MsrA, peptide methionine sulfoxide reductase, is an enzyme that repairs oxidized methionine in proteins.

Target sequence: MTRETAIFAGGCFWCTEAVFQSLEGVDGVESGYIGGHVANPTYKQVCGGDTGHAEAIRIGFDPSVISYADLLDVFFATHDPTQLNRQGGDIGTQYRSAIFPLDAAQADAARAGIARAAADWPAPIVTTVESASDWYPAEDYHQAYWEGEGQRNPYCMAVIPPKLAKLRKGFSERLRTA

The site combines aromatic residues (Trp14, Tyr43, Tyr95, Tyr141, Tyr145, Tyr155) with a helix bearing Lys44 and Cys47, a loop stretch from Arg86 to Ile91, and a patch around Pro154. The binder is a 65-residue miniprotein that meets it with two helices and their connecting loop.

Starting binder: QPLFTLEELEDMLRHLSRIRSFLRDSYARSGGPPENEDEFARAMEALSRAQQAIDAEYERQEAAQ

The two are predicted to dock like this:
Amino acid sequence: MTRETAIFAGGCFWCTEAVFQSLEGVDGVESGYIGGHVANPTYKQVCGGDTGHAEAIRIGFDPSVISYADLLDVFFATHDPTQLNRQGGDIGTQYRSAIFPLDAAQADAARAGIARAAADWPAPIVTTVESASDWYPAEDYHQAYWEGEGQRNPYCMAVIPPKLAKLRKGFSERLRTA
Amino acid sequence: QPLFTLEELEDMLRHLSRIRSFLRDSYARSGGPPENEDEFARAMEALSRAQQAIDAEYERQEAAQ
Repeated sequence: MTRETAIFAGGCFWCTEAVFQSLEGVDGVESGYIGGHVANPTYKQVCGGDTGHAEAIRIGFDPSVISYADLLDVFFATHDPTQLNRQGGDIGTQYRSAIFPLDAAQADAARAGIARAAADWPAPIVTTVESASDWYPAEDYHQAYWEGEGQRNPYCMAVIPPKLAKLRKGFSERLRTA
Repeated sequence: QPLFTLEELEDMLRHLSRIRSFLRDSYARSGGPPENEDEFARAMEALSRAQQAIDAEYERQEAAQ
């Protein structure tokens, strides 16, 4: 079994987690914090907007089933990469669009993915490509939120199903079989 | 004369976003109790309405520059 890791930030990690957890070839999605200067941060510290951390997901995937390039295309299709330091009503550097490559091959692929996505968006892509630093897992109650309590959360029900609908429309062959 | 500058409007949006995040975190940490579901939804809706109004004013002032 081959397994690789990818790290993306695309706004609230409840939403990003829900998207990638639905993909065939993805064997785990962990929500967390990366890119800042505060060690072992809490959610409330990150929400202050001054830790430098992004809300991000760390994805385990089988590259023989779904490639890093495919994950990038899903990433850019399922959030707005043109909003500087925000994602909709979530405003702050912690909600930035960012890719954290783990090696030079991922960095090259990230740049190519940005170039491919640019044609799909009417404004410039502002996604940063940032060297991966220490990963800090988010609190347990944030993990797998959509699969659990998130489906009873009225906010999540307003936000996540539209993103999953975009995924079904554009990437139906990438989805886990229901 | 507008009540707020563009910088002040941006700062208000950041504060509202921070309150939204704290509310989401607190609700998730408690396990999303069903008895609090309506209160949570109303608070999130009120925050969203405030953000929309401030975003609209920001865009009106920015377009006027």

All structures and binding outcomes here are predicted by computation, and none comes from experiment. Each variant is made from, and compared with, the best design so far, called the parent sequence. Substitutions always refer to the binder.

## Variant 1: Phe22, Gly32

With p.Phe22Glu in the first helix and p.Gly32Ser in the loop, the design scores above the starting sequence. Phe22 lies against target Lys44 and Cys47, whereas Glu22 keeps only Cys47. Ser32 exchanges glycine's backbone hydrogen bond to target Arg152 for a bond to Tyr145 and contact with Glu149. Either substitution could supply the gain, and both are carried forward.

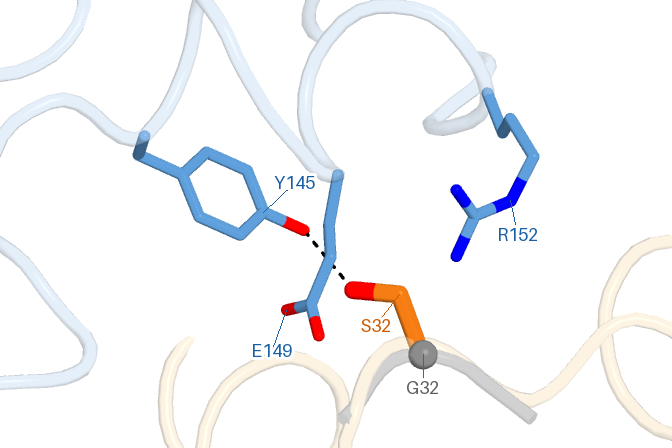
The p.Gly32Ser site, with the old residue gray, the new side chain orange, and target Tyr145, Glu149 and Arg152 blue. Here and below, any dashes link polar atoms that lie close in one sampled model; the text goes by what most predictions agree on, which may be fewer bonds.

## Variant 2: Arg24, Tyr27, Gln51

Combining p.Arg24Ile, p.Tyr27Gln and p.Gln51Thr ranks far lower. From the first helix, Arg24 forms a salt bridge with target Asp90, hydrogen-bonds to Tyr95 and Tyr155, and rests against Trp14. Isoleucine offers only nonpolar contact, with target Trp14 and Tyr43. Gln27 loses target Asn153, second-helix Thr51 loses the hydrogen bond to target Gly89, and the binder shifts. The missing polar interactions plausibly explain the decline.

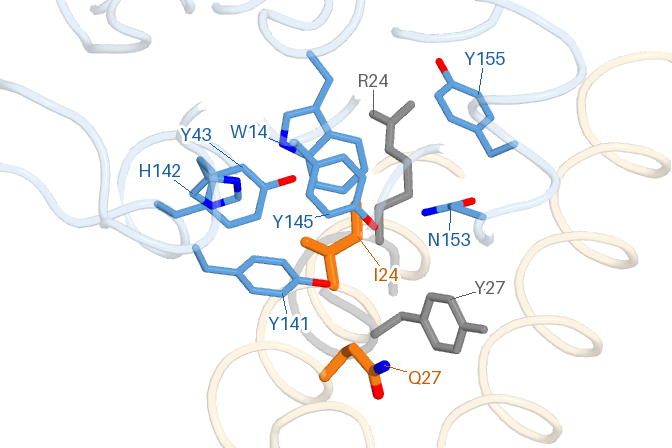
Substitutions p.Arg24Ile and p.Tyr27Gln with target Trp14, Tyr43, Asn153 and Tyr155.

## Variant 3: Arg24, Phe40

The modelled interface deteriorates sharply with p.Arg24Tyr and p.Phe40His. The binder cannot be placed reliably, so its new contacts are unknown. Tyrosine lacks the charge that pairs Arg24 with target Asp90, while histidine is more polar than the second-helix phenylalanine covering target Asn153, Pro154 and Tyr155. Both differences may matter.

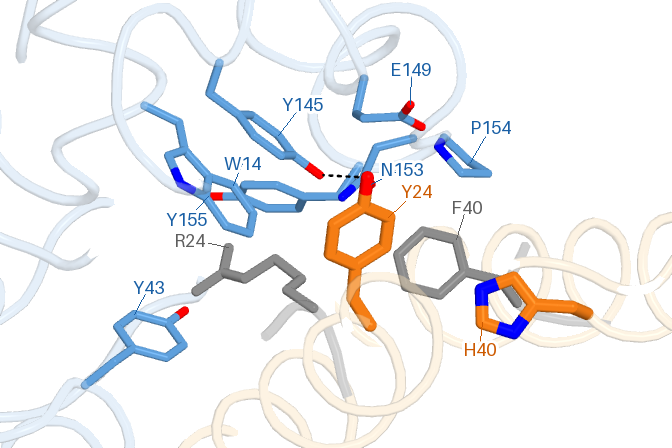
Substitutions p.Arg24Tyr and p.Phe40His near target Trp14, Asn153, Pro154 and Tyr155.

## Variant 4: Ser21, Arg29

The first-helix pair p.Ser21Tyr and p.Arg29Lys scores far below the parent sequence. In the parent, Ser21 sits against target Tyr43 and hydrogen-bonds to Tyr95, and Arg29 touches target Tyr141. No dependable arrangement emerges for the variant, perhaps because a ring cannot fit the space serine occupies.

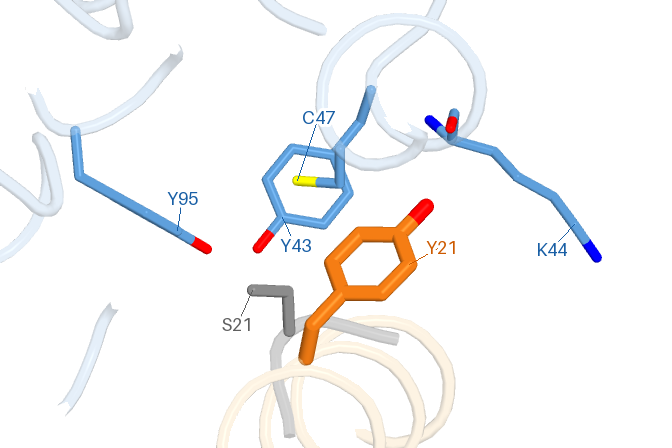
Substitution p.Ser21Tyr among target Tyr43, Lys44, Cys47 and Tyr95.

## Variant 5: Met44, Asp55

In the second helix, p.Met44Glu with p.Asp55Ile ranks lower. Glu44 retains methionine's contact with target Tyr155 and adds Pro154, but brings a charge to a largely nonpolar surface. Ile55 only grazes target Arg86, with which aspartate forms a salt bridge. Either mismatch could be costly.

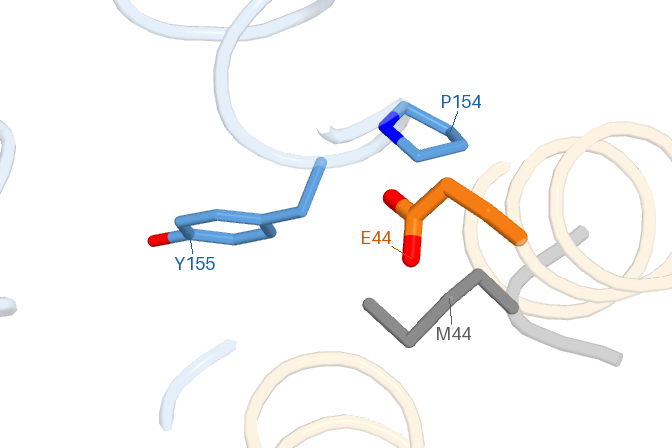
Substitution p.Met44Glu beside target Pro154 and Tyr155.

## Variant 6: Arg14, Glu22

Introducing p.Arg14His and p.Glu22Tyr into the first helix gives a variant that scores far below the parent sequence. His14 meets target Ile91 more fully than arginine does, and position 22 switches from target Cys47 to Lys44. These modest contact changes do not explain so large a drop.

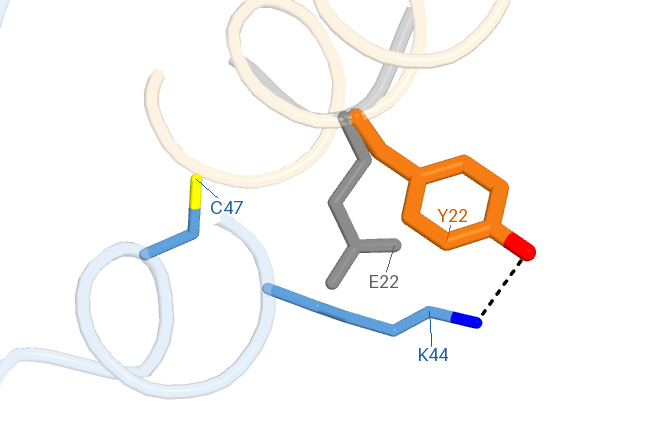
Substitution p.Glu22Tyr with target Lys44 and Cys47.

## Variant 7: Glu22, Glu37

When p.Glu22Tyr accompanies p.Glu37Tyr, the modelled interface deteriorates greatly. Tyr22 touches target Lys44 and Cys47, but second-helix Tyr37 loses glutamate's contact with target Pro154. Hydrogen bonds from binder Arg24 to target Tyr95 and from binder Ser32 to target Tyr145 also disappear. Tyr22 is common to this decline and the previous one, although it is not tested alone.

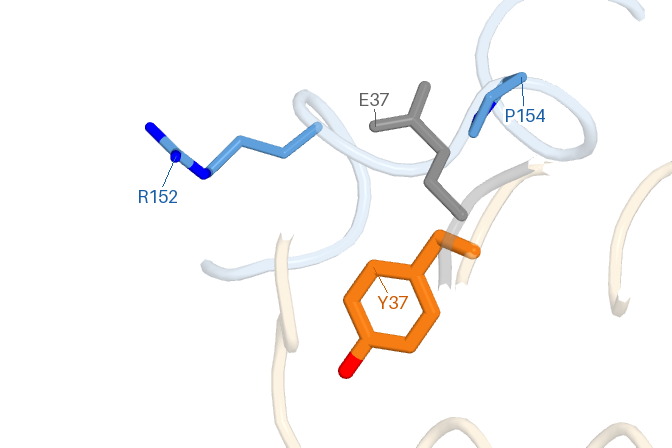
Substitution p.Glu37Tyr near target Arg152 and Pro154.

## Variant 8: Ser21, Asp55

The variant carrying p.Ser21Phe and p.Asp55Glu ranks much lower. Its placement is uncertain. Glutamate preserves the charge facing target Arg86, whereas phenylalanine adds bulk and removes the hydroxyl that bonds to target Tyr95. Crowding at position 21 would account for both aromatic replacements.

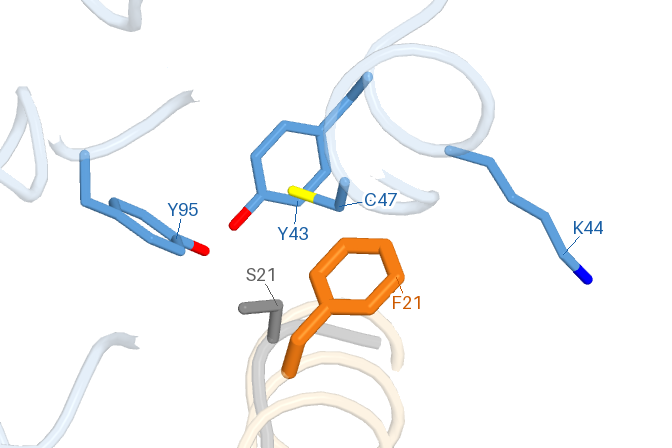
Substitution p.Ser21Phe among target Tyr43, Lys44, Cys47 and Tyr95.

## Variant 9: Gly31, Ser32

With p.Gly31Asp and p.Ser32Thr in its loop, the binder scores far below the parent sequence. Neither new residue holds a lasting contact, so serine's hydrogen bond to target Tyr145 is gone. Replacing flexible glycine and adding a branched side chain may strain the turn, and Asp31 could be repelled by target Glu149.

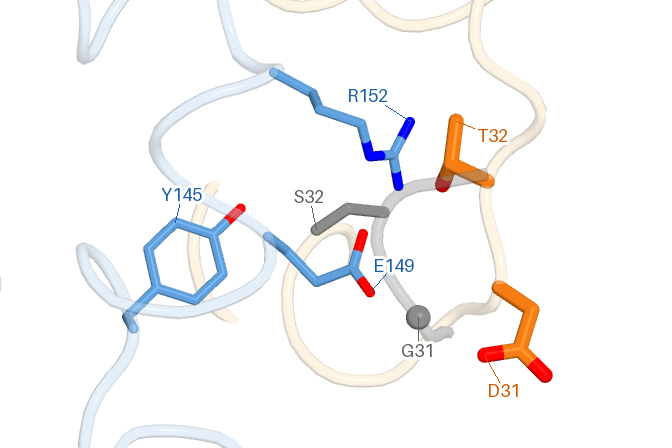
Substitutions p.Gly31Asp and p.Ser32Thr with target Tyr145, Glu149 and Arg152.

## Variant 10: Ala28, Arg29, Gly31

Together, p.Ala28Val, p.Arg29Lys and p.Gly31Ser rank far lower. The prediction settles on no trustworthy complex. In the parent's first helix, Ala28 nestles among target Trp14, Tyr141 and Tyr145, where valine may be too wide. Loss of flexibility at Gly31, which skims target Glu149 and Arg152, is another candidate.

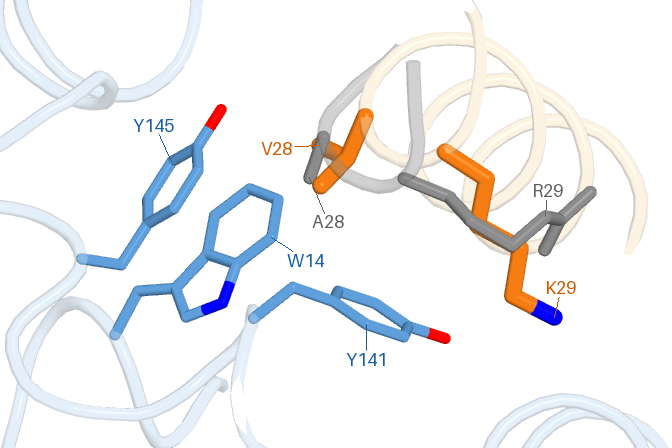
Substitutions p.Ala28Val and p.Arg29Lys beside target Trp14, Tyr141 and Tyr145.

## Variant 11: Ser32, Gln51

The modelled interface deteriorates severely under p.Ser32Met and p.Gln51Leu. The parent residues hydrogen-bond to target Tyr145 and the Gly89 backbone, respectively, and neither nonpolar side chain can do likewise. With the binder's position unresolved, the cause remains open.

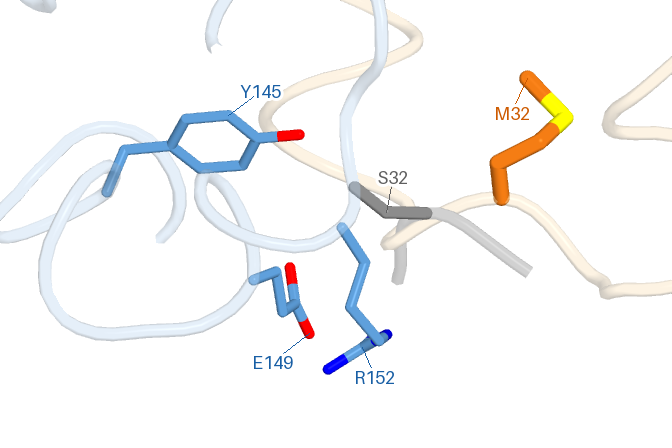
Substitution p.Ser32Met, overlaid on the parent's pose, with target Tyr145, Glu149 and Arg152.

## Variant 12: Ser26, Glu37, Phe40

The combination of p.Ser26Asp, p.Glu37Leu and p.Phe40Tyr ranks higher. First-helix Ser26 has no regular partner, but Asp26 forms a salt bridge with target Lys44, as binder Asp25 now does again. Leu37 keeps contact with target Pro154, whose nonpolar ring probably suits it better than it suits glutamate. Tyr40 stays against target Asn153 and Pro154 and adds a hydrogen bond to Asn153. Their contributions cannot be separated, and all three enter the parent sequence.

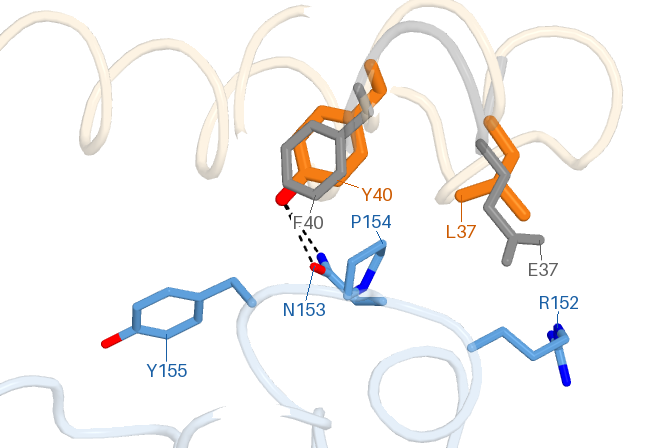
Substitutions p.Phe40Tyr and p.Glu37Leu with target Arg152, Asn153, Pro154 and Tyr155.

## Variant 13: Leu13, Asp25, Asp55

With p.Leu13Phe, p.Asp25Thr and p.Asp55Asn, the variant scores far below the new parent. It has no reliable bound position. First-helix Asp25 ordinarily pairs with target Lys44 and hydrogen-bonds to Tyr141 and His142, a network that neutral threonine is unlikely to sustain. Removing the charge opposite target Arg86, or enlarging binder Leu13 against target Ile91, may also contribute.

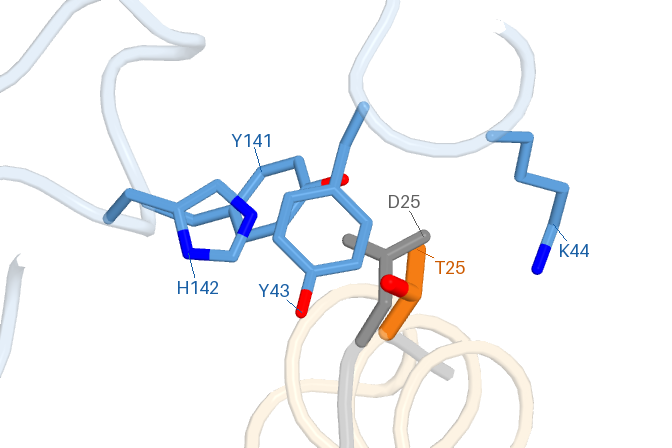
Substitution p.Asp25Thr, overlaid on the parent's pose, with target Tyr43, Lys44, Tyr141 and His142.

## Variant 14: Ser17, Leu37, Gln51

A much lower rank follows p.Ser17Phe, p.Leu37Asp and p.Gln51Asn. The new contacts cannot be established. Phenylalanine lacks the hydroxyl of first-helix Ser17, which hydrogen-bonds to the target backbone at Gly89 and Ile91. Asp37 would return a charge to the area of target Pro154, and the shorter Asn51 may not reach target Gly89.

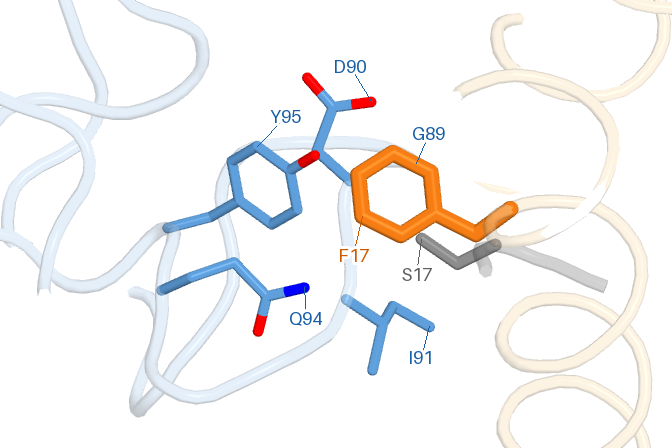
Substitution p.Ser17Phe near target Gly89, Asp90, Ile91 and Tyr95.

## Variant 15: Arg29, Ser32

Applying p.Arg29Lys and p.Ser32Gly leaves the ranking essentially unchanged. Lys29 keeps contact with target Tyr141 without arginine's close approach to the positive target Lys44. Gly32 gives up the hydrogen bond to target Tyr145. The effects may be small or may cancel, and the parent sequence is retained.

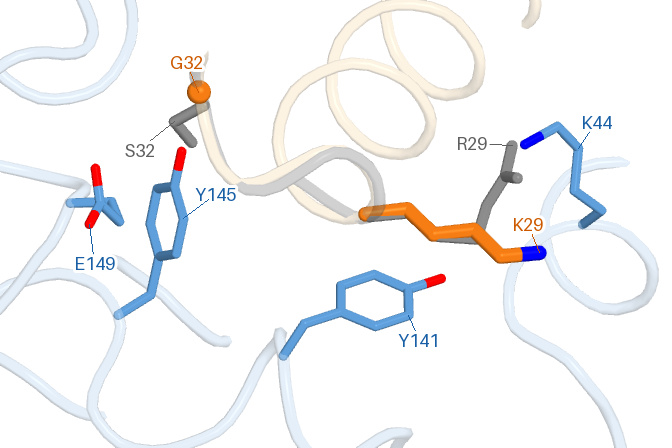
Substitutions p.Arg29Lys and p.Ser32Gly with target Lys44, Tyr141, Tyr145 and Glu149.

## Variant 16: Gln51, Glu62

The second-helix pair p.Gln51Leu and p.Glu62Arg scores about level with the parent, which stays in place. Leu51 loses the hydrogen bond to target Gly89 and merely brushes that loop, while position 62 has no persistent contact in either form. The bond appears dispensable here, which hints that Met32 is the greater difficulty in variant 11.

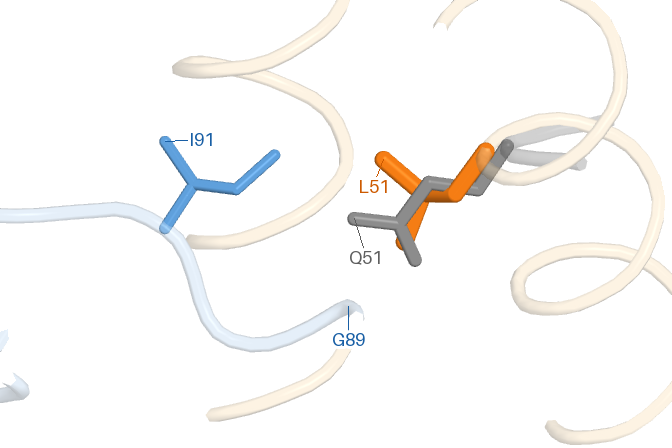
Substitution p.Gln51Leu beside target Gly89 and Ile91.

## Variant 17: Arg14, Arg18, Arg24

With p.Arg14Tyr, p.Arg18Ile and p.Arg24Leu along the first helix, the modelled interface deteriorates steeply. No credible docking results. In the parent, Arg14 grazes target Ile91 and Arg18 leans on target Cys47. Arg24 has the most to lose, since leucine cannot reproduce its polar links to target Asp90 and Tyr95.

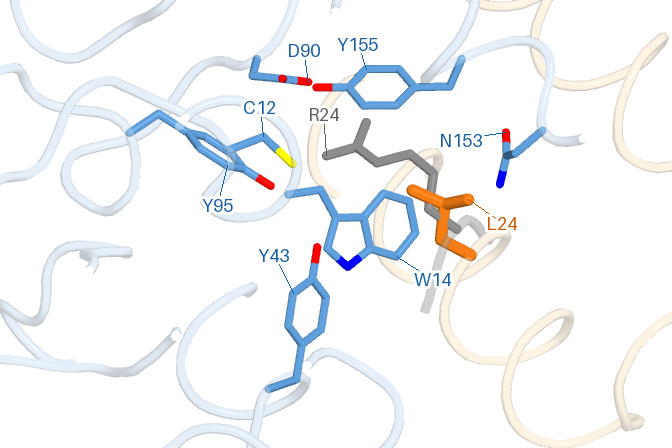
Substitution p.Arg24Leu, overlaid on the parent's pose, with target Trp14, Asp90, Tyr95 and Tyr155.

## Variant 18: Arg18, Arg24, Arg29

The set p.Arg18Ser, p.Arg24Asp and p.Arg29Glu ranks far lower. Ser18 hydrogen-bonds to the backbone of target Cys47, and Glu29 still meets target Tyr141. Asp24, however, keeps only target Trp14, losing Asp90, Tyr95 and Tyr155. A short acid seems poorly suited to a position facing another acid.

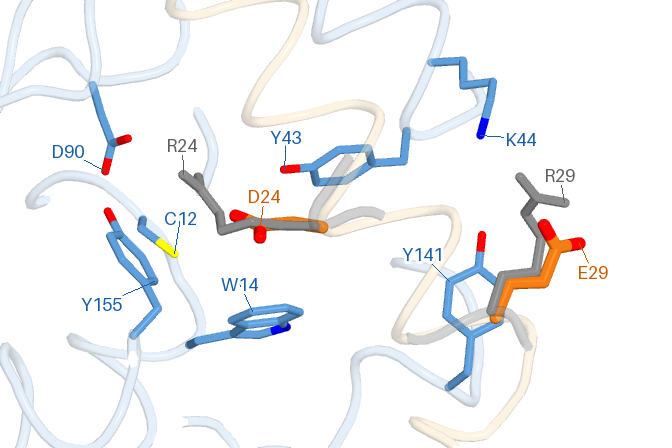
Substitutions p.Arg24Asp and p.Arg29Glu with target Trp14, Lys44, Asp90 and Tyr141.

## What the predictions favor

The best design is variant 12, which ranks far higher than the start and carries p.Phe22Glu, p.Ser26Asp, p.Gly32Ser, p.Glu37Leu and p.Phe40Tyr. Its interface is predicted with confidence.

Final sequence: QPLFTLEELEDMLRHLSRIRSELRDDYARSGSPPENLDEYARAMEALSRAQQAIDAEYERQEAAQ

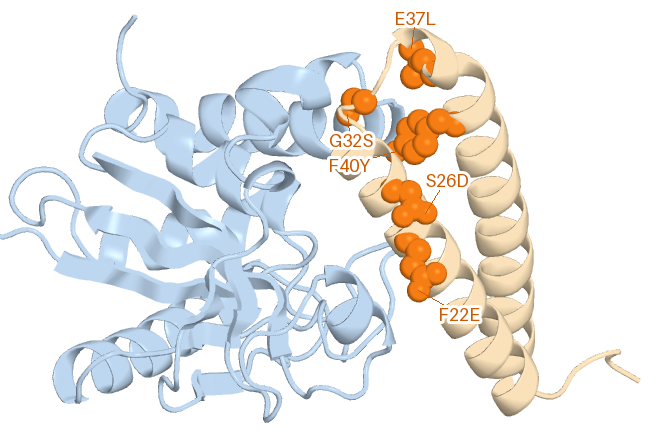
The final complex, with the target pale blue, the binder pale orange, and side chains that differ from the start as orange spheres.

Because every variant combines substitutions, preferences at single positions are inferences. The predictions favor a first helix centered on Arg24, whose long, positive side chain lies against target Trp14 and Tyr155 and reaches Asp90. Every variant replacing it ranks far lower. Beside it, acidic Asp25 and Asp26 complement target Lys44, with Asp25 also bonding to target Tyr141 and His142. Small residues complete this face: Ser17 and Ser21 for hydrogen bonding, and Ala28 for a close fit among the target's rings.

In the second helix, the models favor nonpolar or aromatic Leu37, Tyr40 and Met44 over target Asn153 to Tyr155, and an acidic Asp55 opposite target Arg86. The binder loop fares best with Gly31 and either serine or glycine at 32, while positions 29, 51 and 62 show some latitude. For predicted binding, the changes to avoid are replacing Arg24, adding bulk at 17, 21, 28 or in the loop, neutralizing Asp25 or Asp55, and introducing tyrosine at 22 or an acid at 44.